How can a small protein grip a surface where oily and aromatic side chains lie among charged groups and loops? It has to cover the nonpolar patches while leaving each polar group either a partner or access to water. Here the surface belongs to a bacterial FeS cluster biogenesis domain-containing protein, and the binder is a 90-residue minibinder.

The target sequence: MDDIATYDFNSLPPITLTEAAIAYVRQQIHKRGKGIGLRIRIKTTGCSGKSYQPEIADTVEKDELIFKVTDDVAVITHKNDFIFYLKGVQIDFQRQGLNAAFKYLNPNEKGSCGCGESFTT

The starting binder: GYYELHVVLKADGIYYAFLFSYDEDEKKLYLSKEVLNDPNSSTYYEIKLPPKDFKDMSEEEVLELVKKAAKKIGLNPDDITILEFMLVKR

Folding the sequences together gives this model.
């Protein structure tokens, strides 16, 4: 058998959530009445950067990875986005006056687009 | 348009993530090379190859691009195994 190596994604640093992010996701799942965790997608912005697109997920879709954070909160993302953009990211949640947002500490990031939710590679 | 080609590959016992970026308007090709499991290993290159249409690349065309780029950046093109790739239009 030609066992050309399947890469072991467990060897890459996982996505993590701070306690503040866990609390916020749990609250959003409760308000919504369903959900298994936070899905992060990557989209290109108009300034040639990338942005994080968070949503509450109900299921794991094809080719997605799941990182269990607590018994009731997971992080979900497409394996390609994990490999290229999201490995080792820590997701925090911050409230600054009237603004409330996830914050991403991303070791893969080369710079940001100035909005705090976008990055370049 | 703007295209990304994401390639996971093995060369000389090392696993890499190659991210090619091609802007059709600038007609410039860039490569971000990273050793997997080493987040501080990223290196960025401009790859000076002829303009290329990324719309419908075959696996053979992907391999040829990867080999040419690898040679230009000092990797052995004959020691490359592509594990997976994905073309993304942005």
């Amino acid at each position: 058998m030609d066992d050309i190596a399947t890469y072991d994604f467990n060897s890459l640093p996982p996505i993590t959530l701070t306690e503040a992010a866990i609390a916020y996701v749990r609250q959003q799942i409760h308000k919504r009445g369903k959900g298994i965790g936070l899905r992060i997608r990557i989209k290109t912005t108009g300034c040639s950067g990338k942005s994080y697109q968070p949503e509450i997920a109900d299921t794991v879709e094809k080719d997605e990875l799941i990182f269990k954070v607590t018994d009731d909160v997971a992080v979900i993302t497409h394996k390609n986005d994990f490999i290229f953009y999201l490995k080792g990211v820590q997701i925090d949640f911050q409230r600054q006056g009237l603004n409330a947002a996830f914050k991403y500490l991303n070791p893969n990031e080369k710079g940001s687009c100035g909005c705090g939710e976008s990055f370049t590679t | 348009g703007y295209y990304e080609l994401h390639v996971v590959l093995k060369a000389d016992g090392i696993y890499y993530a190659f991210l090619f970026s091609y802007d059709e308007d600038e007609k410039k090709l860039y490569l971000s090379k990273e050793v997997l499991n080493d987040p501080n290993s990223s290196t960025y290159y401009e790859i000076k190859l002829p303009p290329k249409d990324f719309k419908d690349m075959s696996e053979e065309e992907v391999l040829e691009l990867v080999k040419k780029a690898a040679k230009k950046i000092g990797l052995n093109p004959d020691d490359i195994t592509i594990l997976e790739f994905m073309l993304v239009k942005r």

All structures and binding outcomes here are computational predictions, not experimental observations. Each trial changes the best design so far, called the template, and is compared with it.

## Trial 1: Position 15

Binder Y15, on strand 2, rests against target Y7. What happens when Y15->R trades its ring for a positive charge?

The change is predicted to destabilize the complex, so the template stays. No reliable binding arrangement emerges, though a flexible, charged side chain may be a poor substitute for the ring contact.

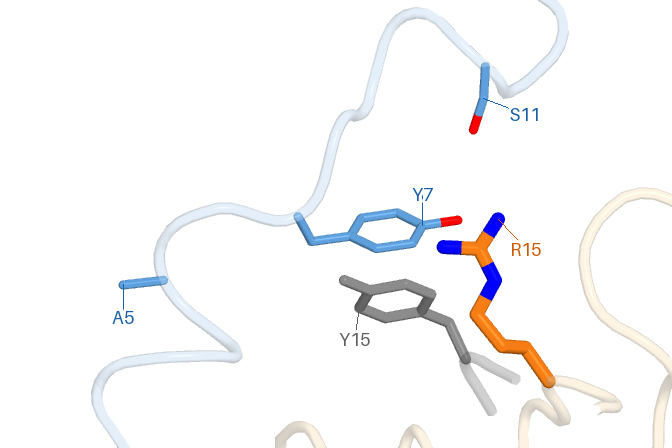
Y15->R near target A5, Y7 and S11, with the old side chain gray, the new one orange and target residues blue. The close-ups each come from a single predicted structure, whose polar contacts are dashed; a bond that most other predictions lack is treated as absent in the text.

## Trial 2: Positions 32 and 37

Binder S32, on strand 3, has no steady partner, while loop residue N37 touches target L12. What do S32->M and N37->D do together?

The predicted effect is positive, and both enter the template. M32 makes no steady contact, and D37 only grazes target Y7, L12 and P13. Elsewhere, binder V8 gains target F9 and binder P39 gains target P13. The benefit may be indirect, and neither change can take the credit alone.

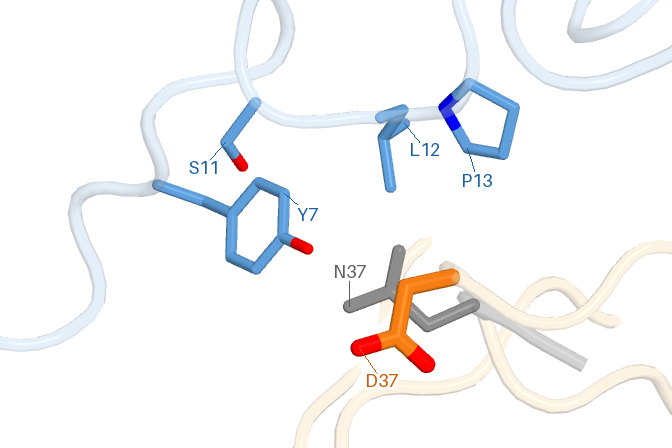
N37->D beside target Y7, S11, L12 and P13.

## Trial 3: Positions 18 and 34

Binder F18, on strand 2, brushes target F84, and binder E34, on strand 3, forms a salt bridge with target K87. How does F18->Y fare alongside E34->S?

This variant is expected to be a much weaker binder and is set aside. It cannot be placed confidently on the target. Losing the salt bridge is a plausible cause, but the two changes cannot be separated.

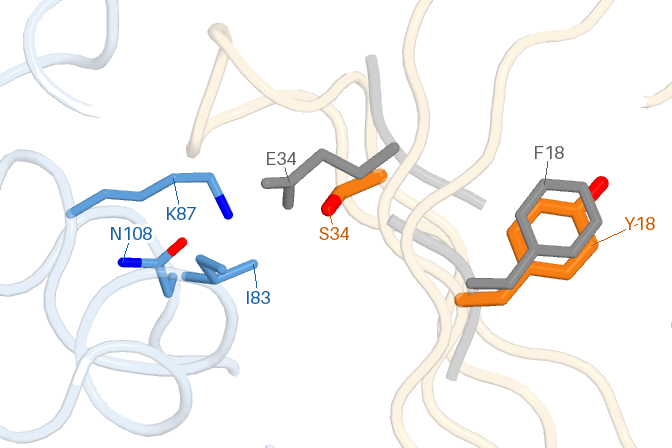
E34->S and F18->Y with target I83, K87 and N108.

## Trial 4: Position 37

Binder D37 lies just within reach of target Y7, L12 and P13. What follows when D37->E lengthens it by one carbon?

The change is predicted to be harmful, and D37 stays. E37 hydrogen-bonds to target Y7 and S11 and touches L12. Binder L83 gains target I4, while binder V8 loses target F9. These contacts, mostly gains, do not readily explain the result.

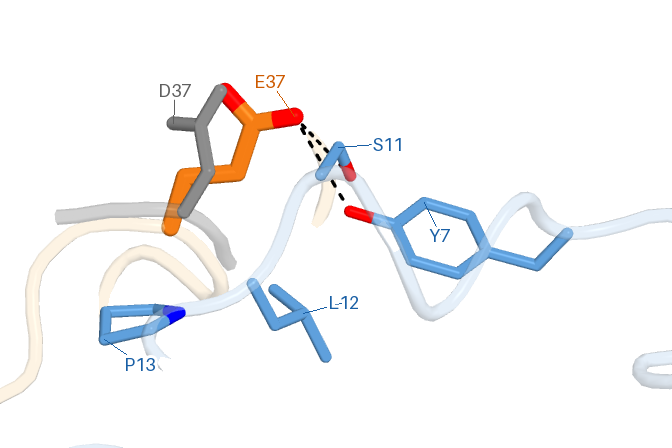
D37->E among target Y7, S11, L12 and P13.

## Trial 5: Positions 15 and 18

On strand 2, binder Y15 meets target Y7, and binder F18 skims target F84. What if Y15->M and F18->R replace both rings?

The predicted effect is strongly negative, and neither is kept. The variant has no dependable pose. Lost ring packing or a charge that disturbs the sheet could be responsible.

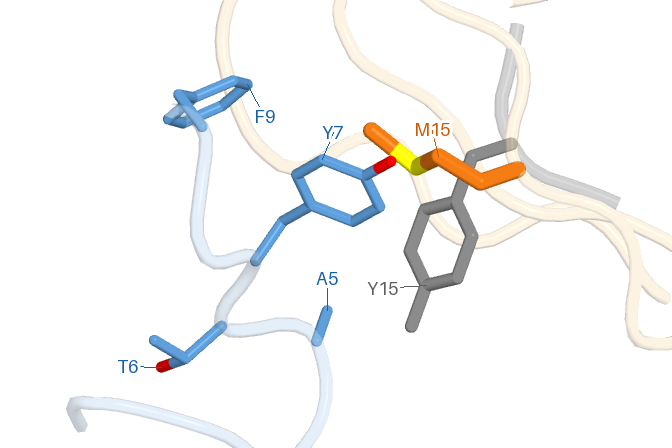
Y15->M laid onto the template's pose, near target A5, T6, Y7 and F9.

## Trial 6: Position 8

Binder V8, on strand 1, sits against target F9, I83 and F84. How does this nonpolar cluster respond to the larger side chain of V8->Y?

The change is predicted to stabilize the complex and joins the template. Y8 touches target I4, F9, K79 and N80 and hydrogen-bonds to N80, so it probably helps by combining reach with polar bonding. The binder also shifts: its M32 now meets target F84, and its E34 meets target I83 and F84. Binder H6, Y15 and L36 lose their packing against target Y85, Y7 and L12, respectively.

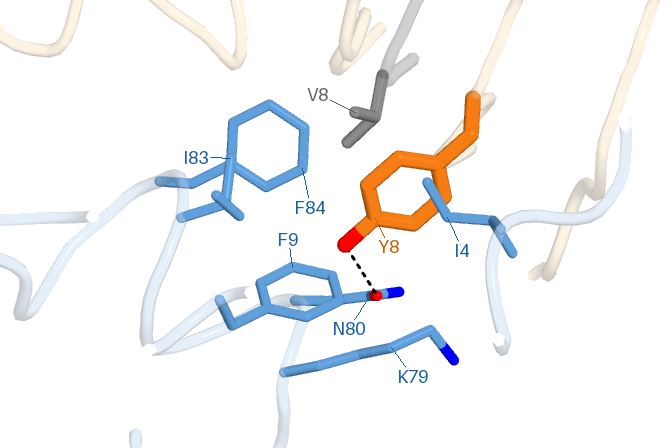
V8->Y among target I4, F9, K79, N80, I83 and F84.

## Trial 7: Position 34

Binder E34 now lies across target I83 and F84 while pairing with K87. What does E34->Q do by keeping the shape and removing the charge?

It is predicted to be harmless but no improvement, so E34 stays. Q34 keeps the packing and hydrogen-bonds to target K87, suggesting that a neutral polar partner can serve. Binder L36 gains target I83, while binder H6 loses its bond to target N80 and its contact with F84, and binder Y8 loses target K79.

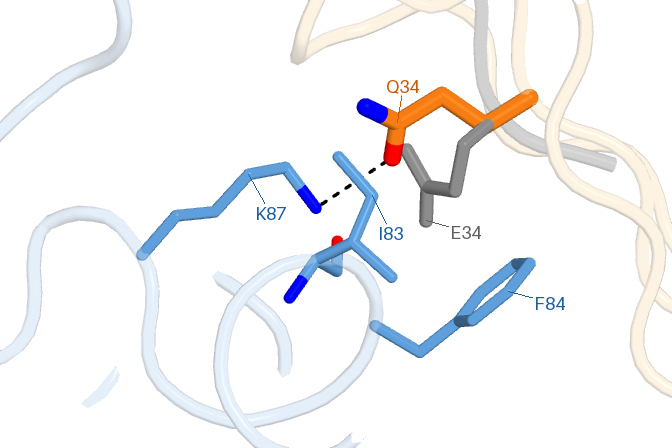
E34->Q beside target I83, F84 and K87.

## Trial 8: Position 34

Binder E34 has two nonpolar target neighbors, I83 and F84, and a charged one, K87. How does a pure hydrocarbon fare, with E34->I?

This change is predicted to destabilize the complex greatly and is dropped. No trustworthy pose results. Isoleucine offers target K87 no polar partner, which likely outweighs any nonpolar packing.

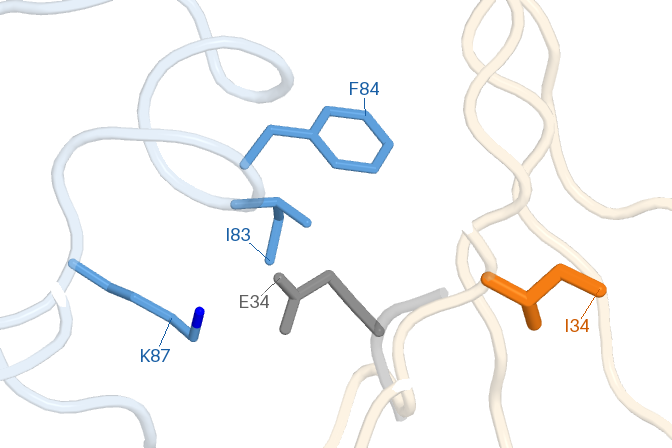
E34->I laid onto the template's pose, with target I83, F84 and K87.

## Trial 9: Position 34

And what if E34->D keeps the charge facing target K87 but shortens the chain lying over I83 and F84?

The variant is expected to be a stronger binder and becomes the template. D34 retains the salt bridge and gives up the packing, while binder Y8 loses target F9. The polar pairing appears to matter most, and a shorter chain may sacrifice less freedom in making it.

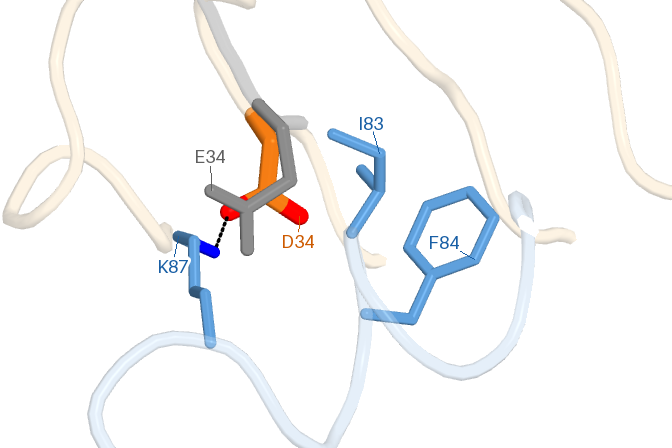
E34->D next to target I83, F84 and K87.

## Trial 10: Position 19

Binder L19, on strand 2, leans on the rings of target F84 and Y85. What comes of L19->K, a longer chain with a charged tip?

The change is predicted to be very harmful, so L19 remains. K19 still touches both rings and adds a hydrogen bond to target Y85, and binder K10 gains a salt bridge with target D2. Partly burying lysine's charge probably costs more than these bonds repay.

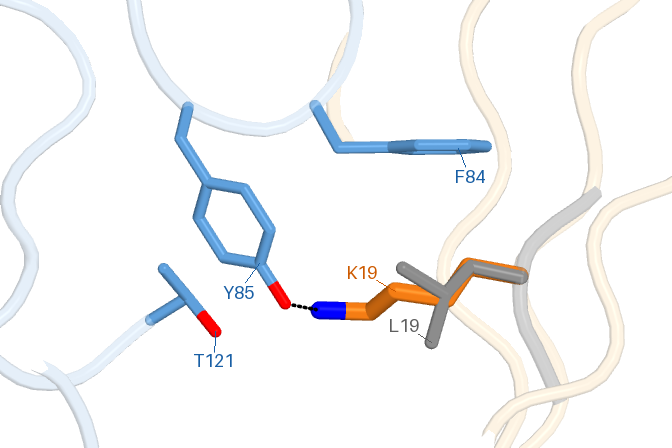
L19->K with target F84, Y85 and T121.

## Trial 11: Position 44

Binder Y44, on strand 4, contacts the target's last residue, T121. What is the effect of Y44->L?

The predicted effect is negative, and the template keeps tyrosine. L44 hardly reaches target T121, suggesting that the longer ring is useful for spanning this gap.

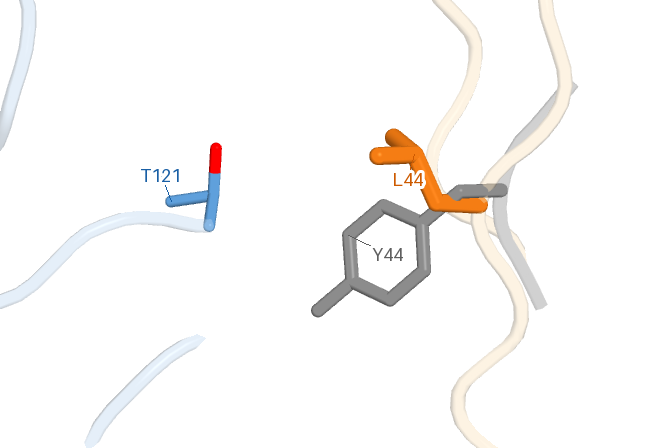
Y44->L beside target T121.

## Trial 12: Position 36

Binder loop residue L36 meets target Y7 through both packing and a backbone hydrogen bond. What happens when L36->P stiffens the loop?

The variant is expected to be a far weaker binder and is not kept. Its placement is uncertain. Proline restricts the backbone and lacks an amide hydrogen, so it may upset the geometry behind both contacts.

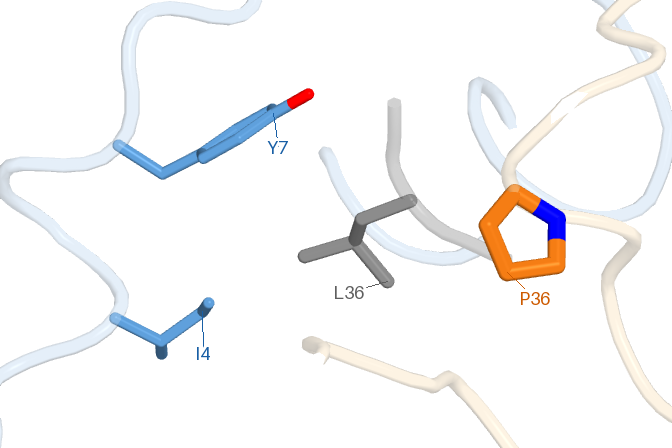
L36->P laid onto the template's pose, near target I4 and Y7.

## Trial 13: Position 36

What about L36->E, which leaves the backbone able to bond to target Y7 but puts an acid where leucine meets the ring?

It is predicted to destabilize the complex severely, and L36 stays. Again there is no reliable pose. Taken with proline, this suggests that leucine's nonpolar side chain matters, beyond any role of the backbone.

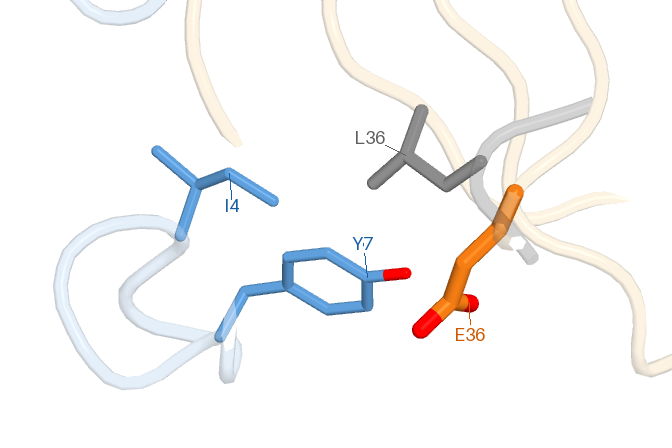
L36->E laid onto the template's pose, beside target I4 and Y7.

## Trial 14: Position 83

Binder L83, on strand 5, rests against target D2. How does L83->Y fare, bringing a ring and a hydroxyl?

The predicted effect is sharply negative, leaving the template as it is. With no convincing pose to inspect, crowding against the target's N-terminus is only a possible explanation.

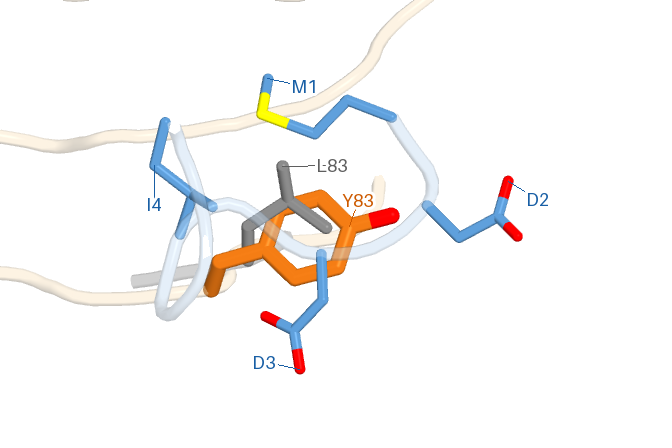
L83->Y near target M1, D2, D3 and I4.

## Trial 15: Position 15

Binder Y15 lost target Y7 when the pose shifted and now has no steady partner. What does trimming it with Y15->V do?

The change is predicted to be helpful and is carried forward. V15 packs against target M1. Valine suits a strand and, unlike the arginine tried in the earlier pose, offers a compact nonpolar surface, which may explain the gain.

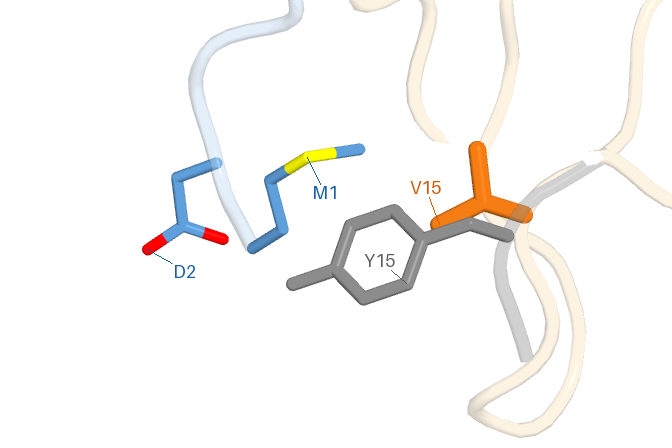
Y15->V beside target M1 and D2.

## Trial 16: Position 83

Binder L83 still touches the acidic target D2. What if L83->K places a positive charge there?

The result is expected to be a much weaker binder, so leucine remains. K83 scarcely contacts target D2, the binder shifts, and its P39 loses target K87. Nearby opposite charges need not pair, and both replacements tried here suggest that leucine's size and nonpolar shape matter.

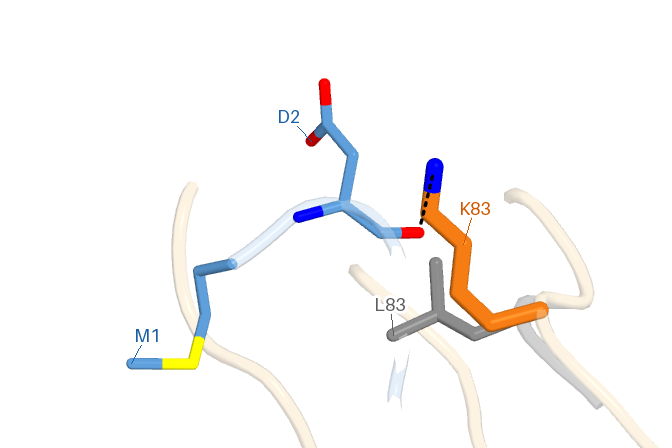
L83->K with target M1 and D2.

## Trial 17: Position 34

Binder D34 holds a salt bridge to target K87. What follows from D34->V, similar in size and well suited to strands?

The change is predicted to be highly harmful, and D34 is retained. The variant finds no dependable placement. As with isoleucine, the likely cause is leaving target K87 without a polar partner.

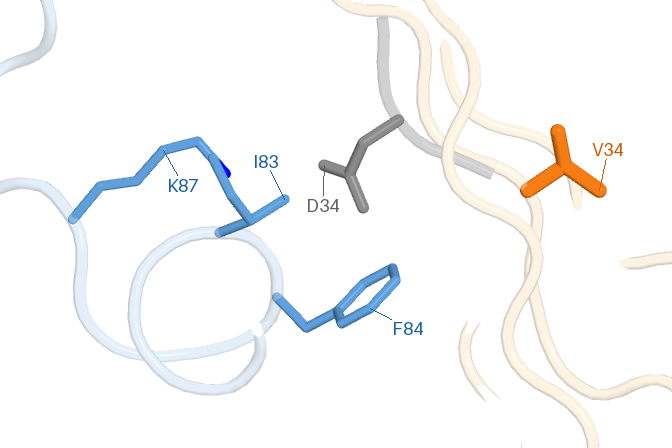
D34->V laid onto the template's pose, with target I83, F84 and K87.

## Trial 18: Position 32

Binder M32 lies against target F84 and T121. How does a shorter, polar side chain do, with M32->N?

It is predicted to destabilize the complex, so methionine stays. N32 only brushes target F84 and loses T121, probably because it lacks methionine's reach and nonpolar surface.

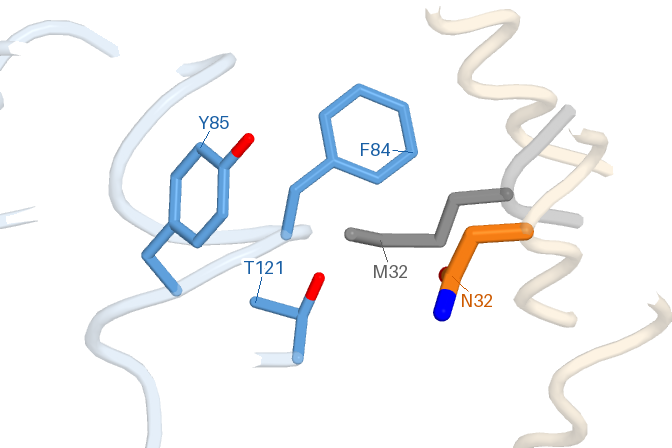
M32->N near target F84, Y85 and T121.

## What this target wants

The best design is the template from trial 15, which carries V8->Y, Y15->V, S32->M, E34->D and N37->D. It is expected to be a far stronger binder than the start, and its interface is predicted with confidence.

Its sequence: GYYELHVYLKADGIVYAFLFSYDEDEKKLYLMKDVLDDPNSSTYYEIKLPPKDFKDMSEEEVLELVKKAAKKIGLNPDDITILEFMLVKR

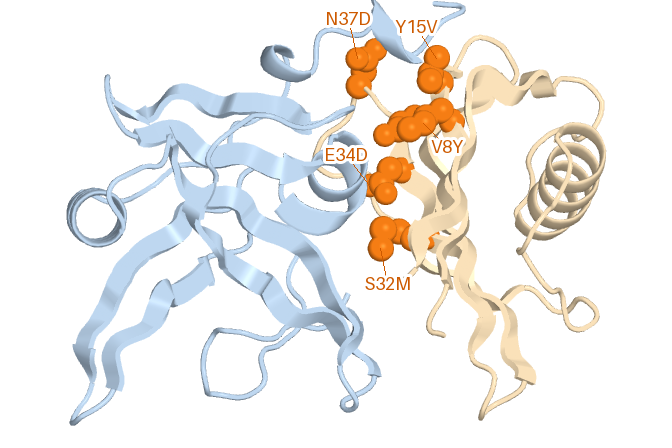
The whole final complex, with the target pale blue, the binder pale orange and side chains that differ from the start as orange spheres.

The predictions favor a nonpolar cover over target F84, supplied by binder A17, L19 and M32, with L19 also covering target Y85. Beside it, they favor tyrosine at binder position 8, reaching target I4 and hydrogen-bonding to N80. Around the edge, they prefer valine at binder position 15 against target M1, leucines at 36 and 83 against target Y7 and D2, and tyrosine at 44 against target T121.

Binder position 34 does best with a polar partner for target K87, with aspartate ahead of glutamate and glutamine. At binder position 37, aspartate is also preferred to glutamate. Binder E4, K10, E84 and R90 form modelled salt bridges with target K50, D2, K79 and D81, respectively, though no trial tests those positions.

The predictions argue against lysine at binder positions 19 and 83, a bulky ring at 83, proline or glutamate at 36, and branched hydrocarbons at 34. They favor keeping charge off the nonpolar contacts and placing it where it can form a pair.